User: The target is a Paenibacillus transposase, possibly just one domain of it: MKNHIRVNGRLLQTNKKFSALKLRQKEWIASLLRSKTISLMLEHQRQLKRPEREWILQETLFAIEQKGIWIPDCEVSRYYDSKVQQYYKSFYKQQALSEDNSSSN
The starting binder is a nanobody, numbered sequentially along its chain: EVQLVESGGGLVQPGGSLRLSCAASGGISSDARLGWFRQAPGKEREFVAAIKLSDGLTAYADSVKGRFTISADNSKNTAYLQMNSLKPEDTAVYYCAKRGIFGWADWGQGTLVTVSS

Predicted starting complex, target first:
């Protein structure tokens, strides 16, 4: 069975890429990863450690499963790894803007 | 295919500790993750903790971080959840599951943890 496996009557593509998801699915998954990362960074006020990123990944994978969306775990993990530094930069930019707004003449 | 059996639940006072075990029958790939979930009455099942067997990478829900510790003994095909500083909010049926290609599966039957005065 090349690149496919049958599970409970569903035919699942084992080499499905993140880019092959529907646009709305990609945007929704991206928003989950980003929002969970930023929220946890707000709480800890630092970059996340590996266990924290793993938690966010597992929460996101569970949400994907509950929506009935098929995507291999490694594709979501690879996507998250490729974006996490951007999420860190976004957090620190927001923190800098907040400090500027609280500094009044 | 694997079967998971939880044990170690019980009644404990707030501030107390329990250690849950998740014993796996059959082979488990070293790439697998074992995880703990919990479900309180009237609530959805929620993630508690997971461990990747190959390298020991752990993940914890923020609500249990610092109080719960997941570990594994690969020679016994067993994962453990050490639960310290227990609160009434931790009262739930705790389930073990394995993360396969197609999501969390091979759910155990559950073990009840009650935290009450």
């Amino acid at each position: 069975m090349k690149n496919h496996i049958r599970v409970n009557g569903r035919l699942l593509q084992t080499n499905k890429k993140f880019s092959a998801l529907k646009l709305r699915q990609k945007e929704w998954i991206a928003s989950l990863l980003r929002s969970k990362t930023i929220s946890l960074m707000l709480e800890h006020q630092r970059q996340l450690k590996r266990p924290e990123r793993e938690w966010i990944l597992q929460e996101t994978l569970f949400a994907i499963e509950q929506k009935g969306i098929w995507i291999p775990d490694c594709e979501v993990s690879r996507y998250y790894d490729s974006k996490v530094q951007q999420y860190y930069k976004s957090f620190y930019k927001q923190q800098a803007l907040s400090e500027d707004n609280s500094s009044s003449n | 295919e694997v079967q998971l059996v939880e044990s170690g639940g019980g009644l404990v006072q707030p501030g107390g500790s329990l250690r849950l075990s998740c014993a796996a029958s059959g082979g488990i790939s070293s790439d697998a993750r074992l995880g703990w979930f919990r479900q309180a009455p009237g609530k959805e099942r929620e993630f508690v903790a997971a461990i990747k067997l190959s390298d020991g990478l752990t993940a914890y829900a923020d609500s249990v971080k610092g109080r719960f510790t997941i570990s594994a003994d690969n020679s016994k095909n067993t994962a453990y959840l050490q639960m310290n500083s227990l609160k009434p909010e931790d009262t739930a049926v705790y389930y073990c599951a394995k993360r396969g290609i197609f999501g969390w599966a091979d759910w155990g039957q559950g073990t009840l943890v009650t935290v009450s005065s």
How does it sit?

Reply: All structures and outcomes here are model predictions, untested by experiment. The binder's CDR2 and framework lie along the target helix carrying Arg50, Glu54, Trp55 and Phe62. In CDR3, Arg99 pairs with target Glu65 and Asp73, while Phe102 meets a hydrophobic patch of target Ile5, Val7, Leu12 and Trp70. This design is the first reference, and each step modifies the best design so far.

User: The first step is Leu57Phe with Trp104Tyr. Leu57 rests against target Arg50 and Glu54, and Trp104 makes a backbone hydrogen bond with target Glu65. Is binding tightened or loosened?

Reply: Loosened, by the look of the prediction. No reliable pose emerges, so contacts cannot explain why.

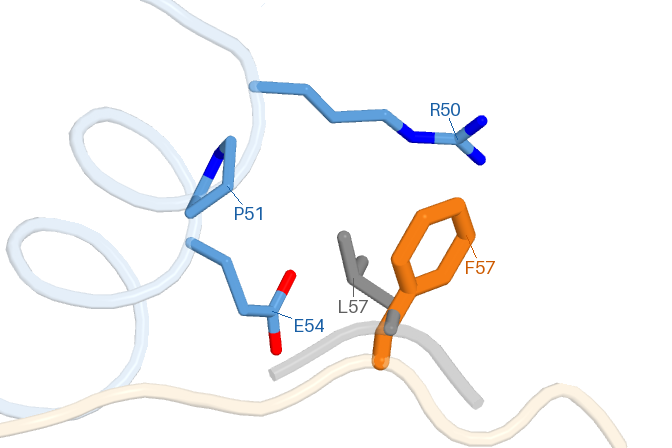
Leu57Phe beside target Arg50, Pro51 and Glu54, with the old side chain gray, the new one orange and target residues blue. In every panel, a dashed line is a polar contact in that particular model; the text goes by what most predictions agree on, which may be fewer bonds.

User: Arg33Glu changes CDR1's salt-bridge partner for target Glu54, and Trp104Asn alters the residue bonded to target Glu65. Is this variant at least as good as the reference?

Reply: No, it is predicted to fall far short, with no dependable placement. Glu33 would face another acid, so repulsion may contribute.

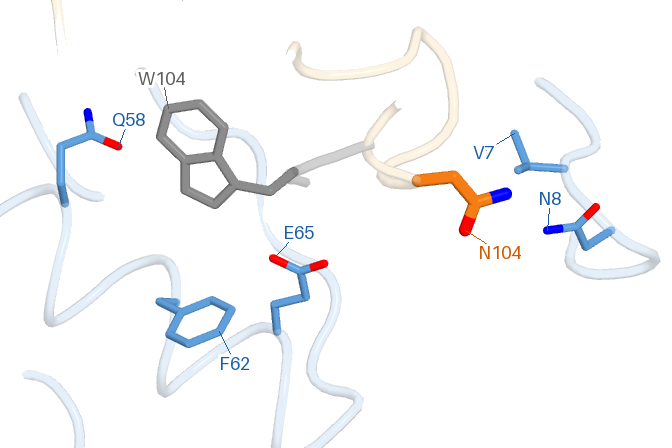
Trp104Asn, laid onto the reference pose, near target Gln58, Phe62 and Glu65.

User: Next come Asp55Glu, Leu57Phe and Gly100Ser. Asp55 pairs with target Arg50, Leu57 lies alongside, and Gly100 grazes target Asp73. Is the association less stable?

Reply: Yes, much less stable in the model. The pose is uncertain, leaving the cause open.

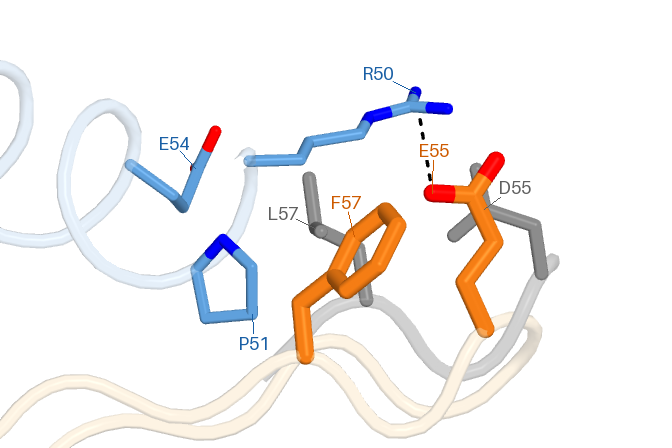
Leu57Phe and Asp55Glu near target Arg50, Pro51 and Glu54.

User: Suppose the reference acquires Asp55Glu, Gly103Arg and Trp104Tyr. Asp55 bridges to target Arg50, while Gly103 brushes target Glu65 and Trp104 bonds to it. Which way would binding move?

Reply: Upward, the model suggests, so this becomes the reference. The pose shifts. Glu55 keeps the salt bridge, Tyr104 hydrogen-bonds to target Gln58, and Arg103 lies against target Val7, Glu65 and Trp70. A long, positive side chain plausibly suits that partly greasy, partly acidic surface, though the three substitutions share the credit.

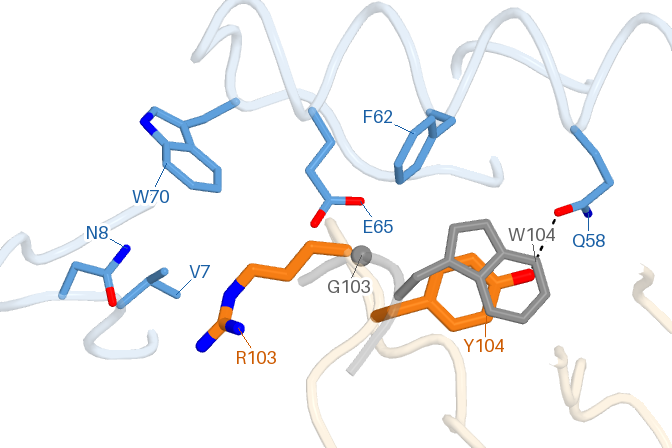
Trp104Tyr and Gly103Arg among target Val7, Gln58, Glu65 and Trp70.

User: Now Arg99Gly, Gly100Asn and Tyr104Trp. Arg99 holds target Leu61, Glu65 and Asp73, Gly100 skims that aspartate, and Tyr104 bonds to target Gln58. Is this likely to hurt?

Reply: Yes, it is expected to hurt badly, and no convincing pose remains. Glycine cannot supply Arg99's two salt bridges, a likely factor.

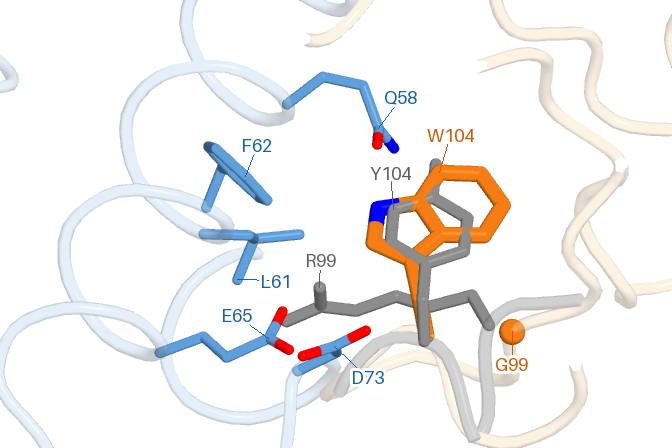
Arg99Gly and Tyr104Trp, laid onto the reference pose, near target Gln58, Glu65 and Asp73.

User: Glu55Trp and Tyr104Asn change the partners of target Arg50 and Gln58. Do they reduce binding?

Reply: Yes, predicted binding drops sharply, and the binder cannot be placed reliably. Losing the acid at 55 or the ring at 104 could be responsible.

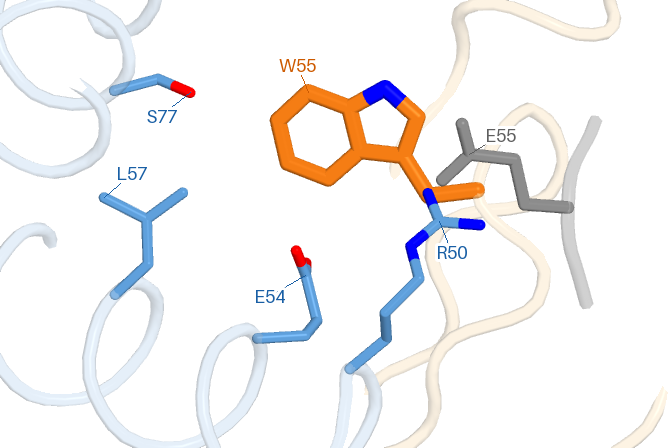
Glu55Trp, laid onto the reference pose, near target Arg50 and Glu54.

User: Take Leu57Met with Arg99Gln. Leu57 covers target Arg50, Pro51 and Glu54, and Arg99 bridges target Glu65 and Asp73. Tighter or looser?

Reply: Much looser, going by the prediction, with no trustworthy pose. Glutamine is polar but neutral, so those acids may be missing their counter-charge.

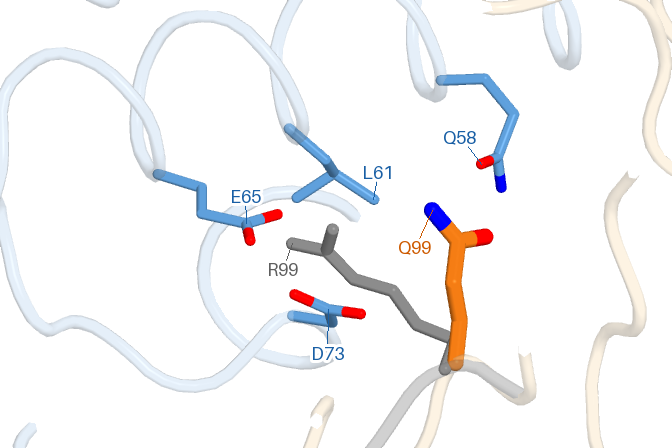
Arg99Gln, laid onto the reference pose, near target Leu61, Glu65 and Asp73.

User: Consider Thr58Leu, Gly100Asn and Arg103Asn. Thr58 and Gly100 only graze target Pro51 and Asp73, respectively, while Arg103 spans target Val7, Glu65 and Trp70. Does this match or beat the reference?

Reply: No, it is computed to fall short. Leu58 and Asn100 remain peripheral, and Asn103 keeps only target Glu65. Its shorter reach may cost the hydrophobic contacts.

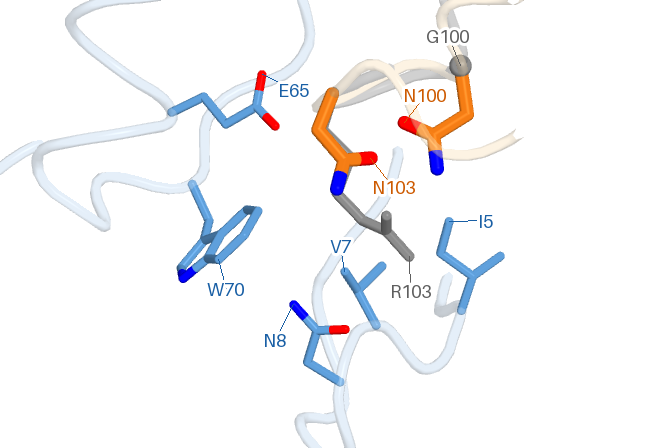
Arg103Asn and Gly100Asn near target Ile5, Val7, Glu65 and Trp70.

User: What of Ala59Val and Ile101Leu? Ala59 sits against target Trp55 and Gln58. Ile101 touches target Thr14 and Pro72 and shares a backbone hydrogen bond with target Asp73. Is the complex destabilized?

Reply: Yes, it is modelled as less stable. Val59 trades target Gln58 for Glu54, Leu101 loses target Pro72, and framework Phe37 leaves target Phe62. Extra bulk at 59 may nudge the binder out of position.

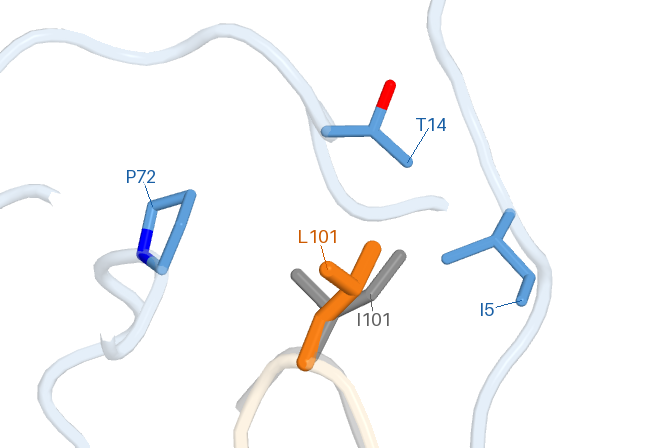
Ile101Leu near target Ile5, Thr14 and Pro72.

User: Imagine Ala59Gln, Ile101Gly and Tyr104Leu, at residues touching target Trp55, Thr14 and Gln58, respectively. Where would binding go?

Reply: Steeply downward, the model indicates, and the pose is unresolved. Glycine removes side-chain packing and leucine lacks tyrosine's hydroxyl, but the effects cannot be separated.

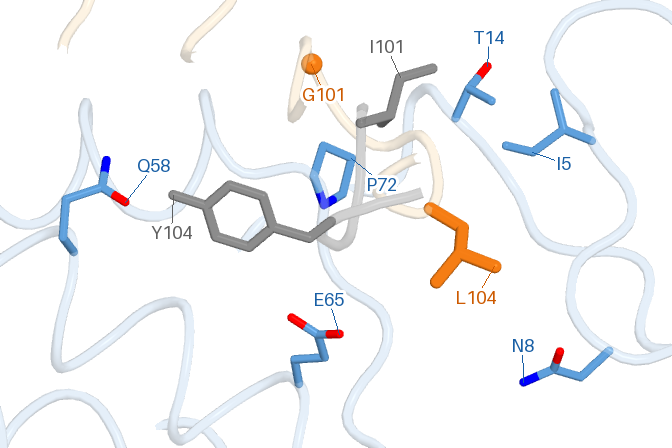
Tyr104Leu and Ile101Gly, laid onto the reference pose, near target Thr14, Gln58 and Pro72.

User: Then Phe102Trp and Arg103Tyr. Phe102 nestles among target Ile5, Leu12, Trp70, Ile71 and Pro72, and Arg103 meets target Val7, Glu65 and Trp70. Will the interaction suffer?

Reply: Yes, a large loss is predicted. Both new rings keep those neighbours, and Trp102 adds target Thr14, so the contacts explain little. Crowding at 102 or the missing charge at 103 are possibilities.

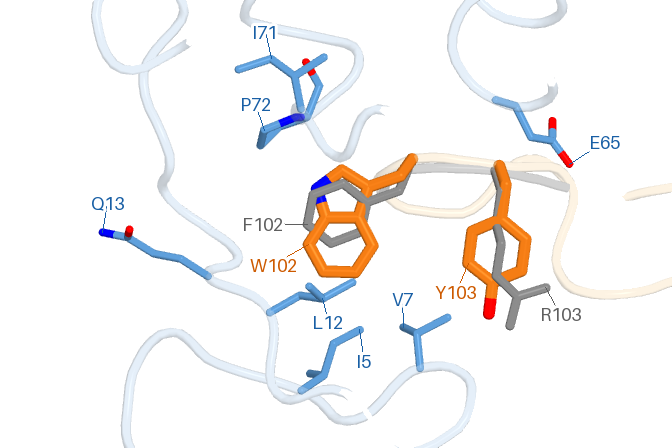
Phe102Trp and Arg103Tyr near target Ile5, Val7, Leu12 and Glu65.

User: Arg99Ala and Arg103Lys alter both arginines touching target Glu65. Is binding reduced?

Reply: Yes, greatly, in the prediction, with no settled pose. Lysine preserves the charge at 103, so losing the salt bridges at 99 seems the likelier cause.

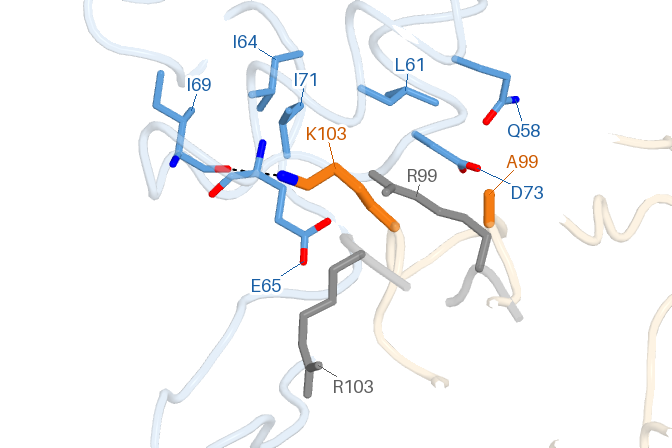
Arg103Lys and Arg99Ala near target Leu61, Glu65 and Asp73.

User: Try Leu57Ile with Arg103Tyr. Leu57 contacts target Arg50, Pro51 and Glu54, and Arg103 contacts target Val7, Glu65 and Trp70. Does binding tighten or loosen?

Reply: It looks looser in the model. Ile57 retains only target Glu54, perhaps because it branches nearer the backbone. Tyr103 keeps its neighbours but offers the acid no charge.

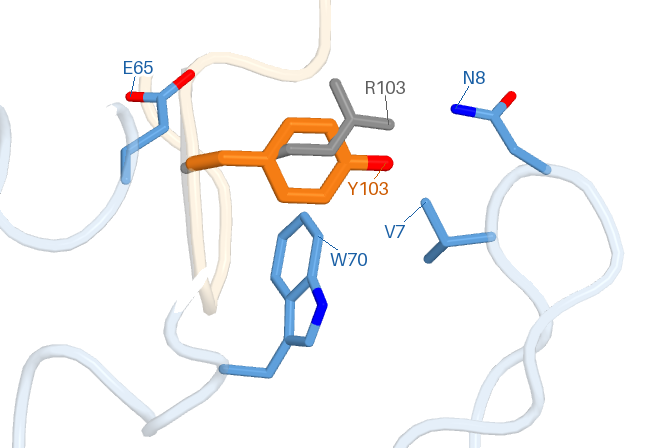
Arg103Tyr near target Val7, Glu65 and Trp70.

User: Now Leu57Phe with Gly100Ser. Leu57 lies over target Arg50, Pro51 and Glu54, and Gly100 skims target Asp73. Does this meet the reference's standard?

Reply: Yes, it is predicted to surpass it by far, and becomes the reference. Phe57 keeps the same neighbours, perhaps covering them more fully, while Ser100 stays marginal. Arg33 gains target Gln58 as Tyr104 loses its bond there. The third step had both substitutions and Glu55, but lacked Arg103 and Tyr104, so their value appears to depend on that CDR3 context.

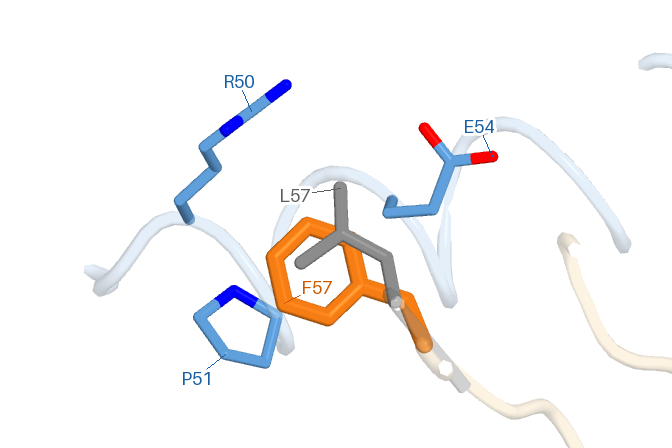
Leu57Phe beside target Arg50, Pro51 and Glu54.

User: Ala59Ile changes a contact with target Trp55 and Gln58, and Arg103Tyr one with target Val7, Glu65 and Trp70. Does stability drop?

Reply: Yes, computed stability drops a long way. Ile59 adds target Glu54 and Tyr103 keeps its neighbours, but framework Tyr60 and Lys65 lose target Trp55. Bulk at 59 may again displace the binder, though the lost charge could also matter.

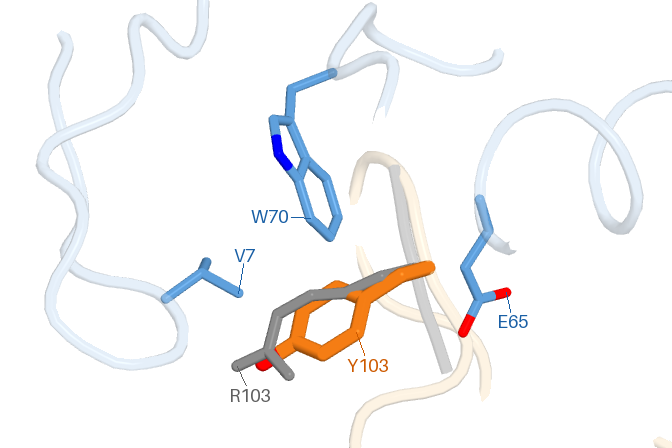
Arg103Tyr against target Val7, Glu65 and Trp70.

User: Suppose Phe57Thr joins Thr58Ala. Phe57 covers target Arg50, Pro51 and Glu54, while Thr58 brushes target Trp55 and Gln58. Which direction does binding take?

Reply: Far downward, as modelled. Thr57 no longer reaches target Arg50, and Ala58 only skims target Trp55. Losing the broad ring is the more plausible cause.

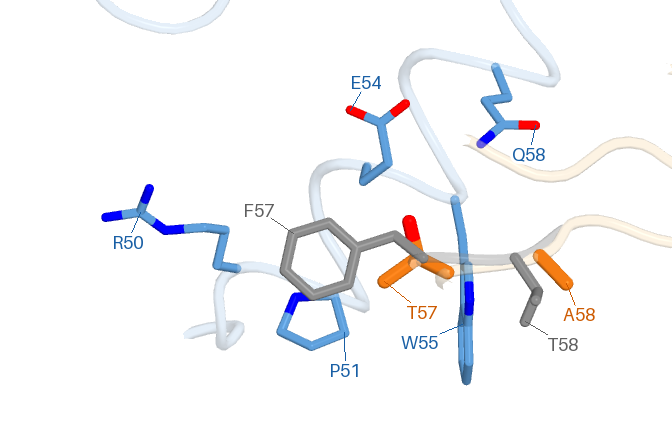
Phe57Thr and Thr58Ala near target Arg50, Pro51, Glu54 and Trp55.

User: What about Thr58Ala with Ile101Tyr? Thr58 grazes target Trp55 and Gln58, and Ile101 touches target Thr14, Pro72 and the Asp73 backbone. Is harm likely?

Reply: No, this is expected to help, and it becomes the reference. Tyr101 keeps target Thr14 and the backbone bond, and trades target Pro72 for Ile5. Its ring may extend coverage of the hydrophobic patch, although Ala58, still peripheral, could contribute.

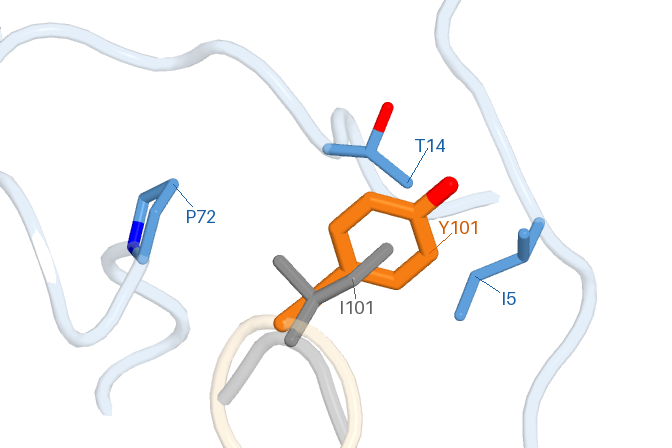
Ile101Tyr near target Ile5, Thr14 and Pro72.

User: Which design is best overall?

Reply: That last variant, which has a confidently modelled interface and is predicted to bind far better than the start: EVQLVESGGGLVQPGGSLRLSCAASGGISSDARLGWFRQAPGKEREFVAAIKLSEGFAAYADSVKGRFTISADNSKNTAYLQMNSLKPEDTAVYYCAKRSYFRYADWGQGTLVTVSS

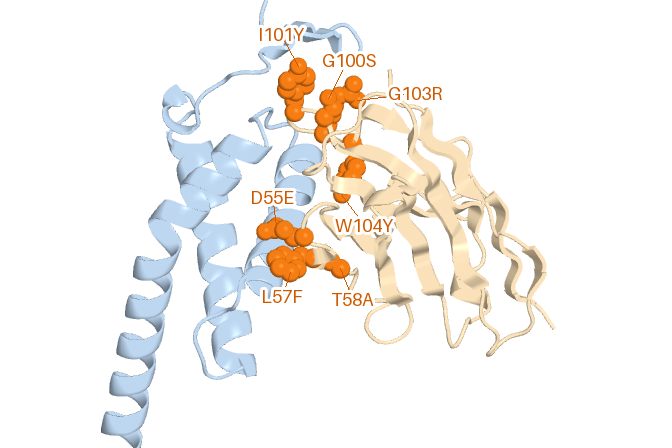
The final complex, with the target pale blue, the binder pale orange and side chains that differ from the start as orange spheres.

User: What does this target want from a binder?

Reply: The predictions favor positive charges facing its acids: Arg99 for target Glu65 and Asp73, Arg103 beside target Glu65, and Arg33 for target Glu54. They favor Phe102 and Tyr101 on the hydrophobic patch around target Ile5, and Tyr104 by target Phe62. Target Arg50 suits an acid at binder position 55 and, with this CDR3, phenylalanine at 57, while target Trp55 suits a small Ala59.

They disfavor removing those charges, enlarging 59 or 102, and putting a shorter or earlier-branching side chain at 57. Every substitution came in combination, so these individual preferences remain inferences.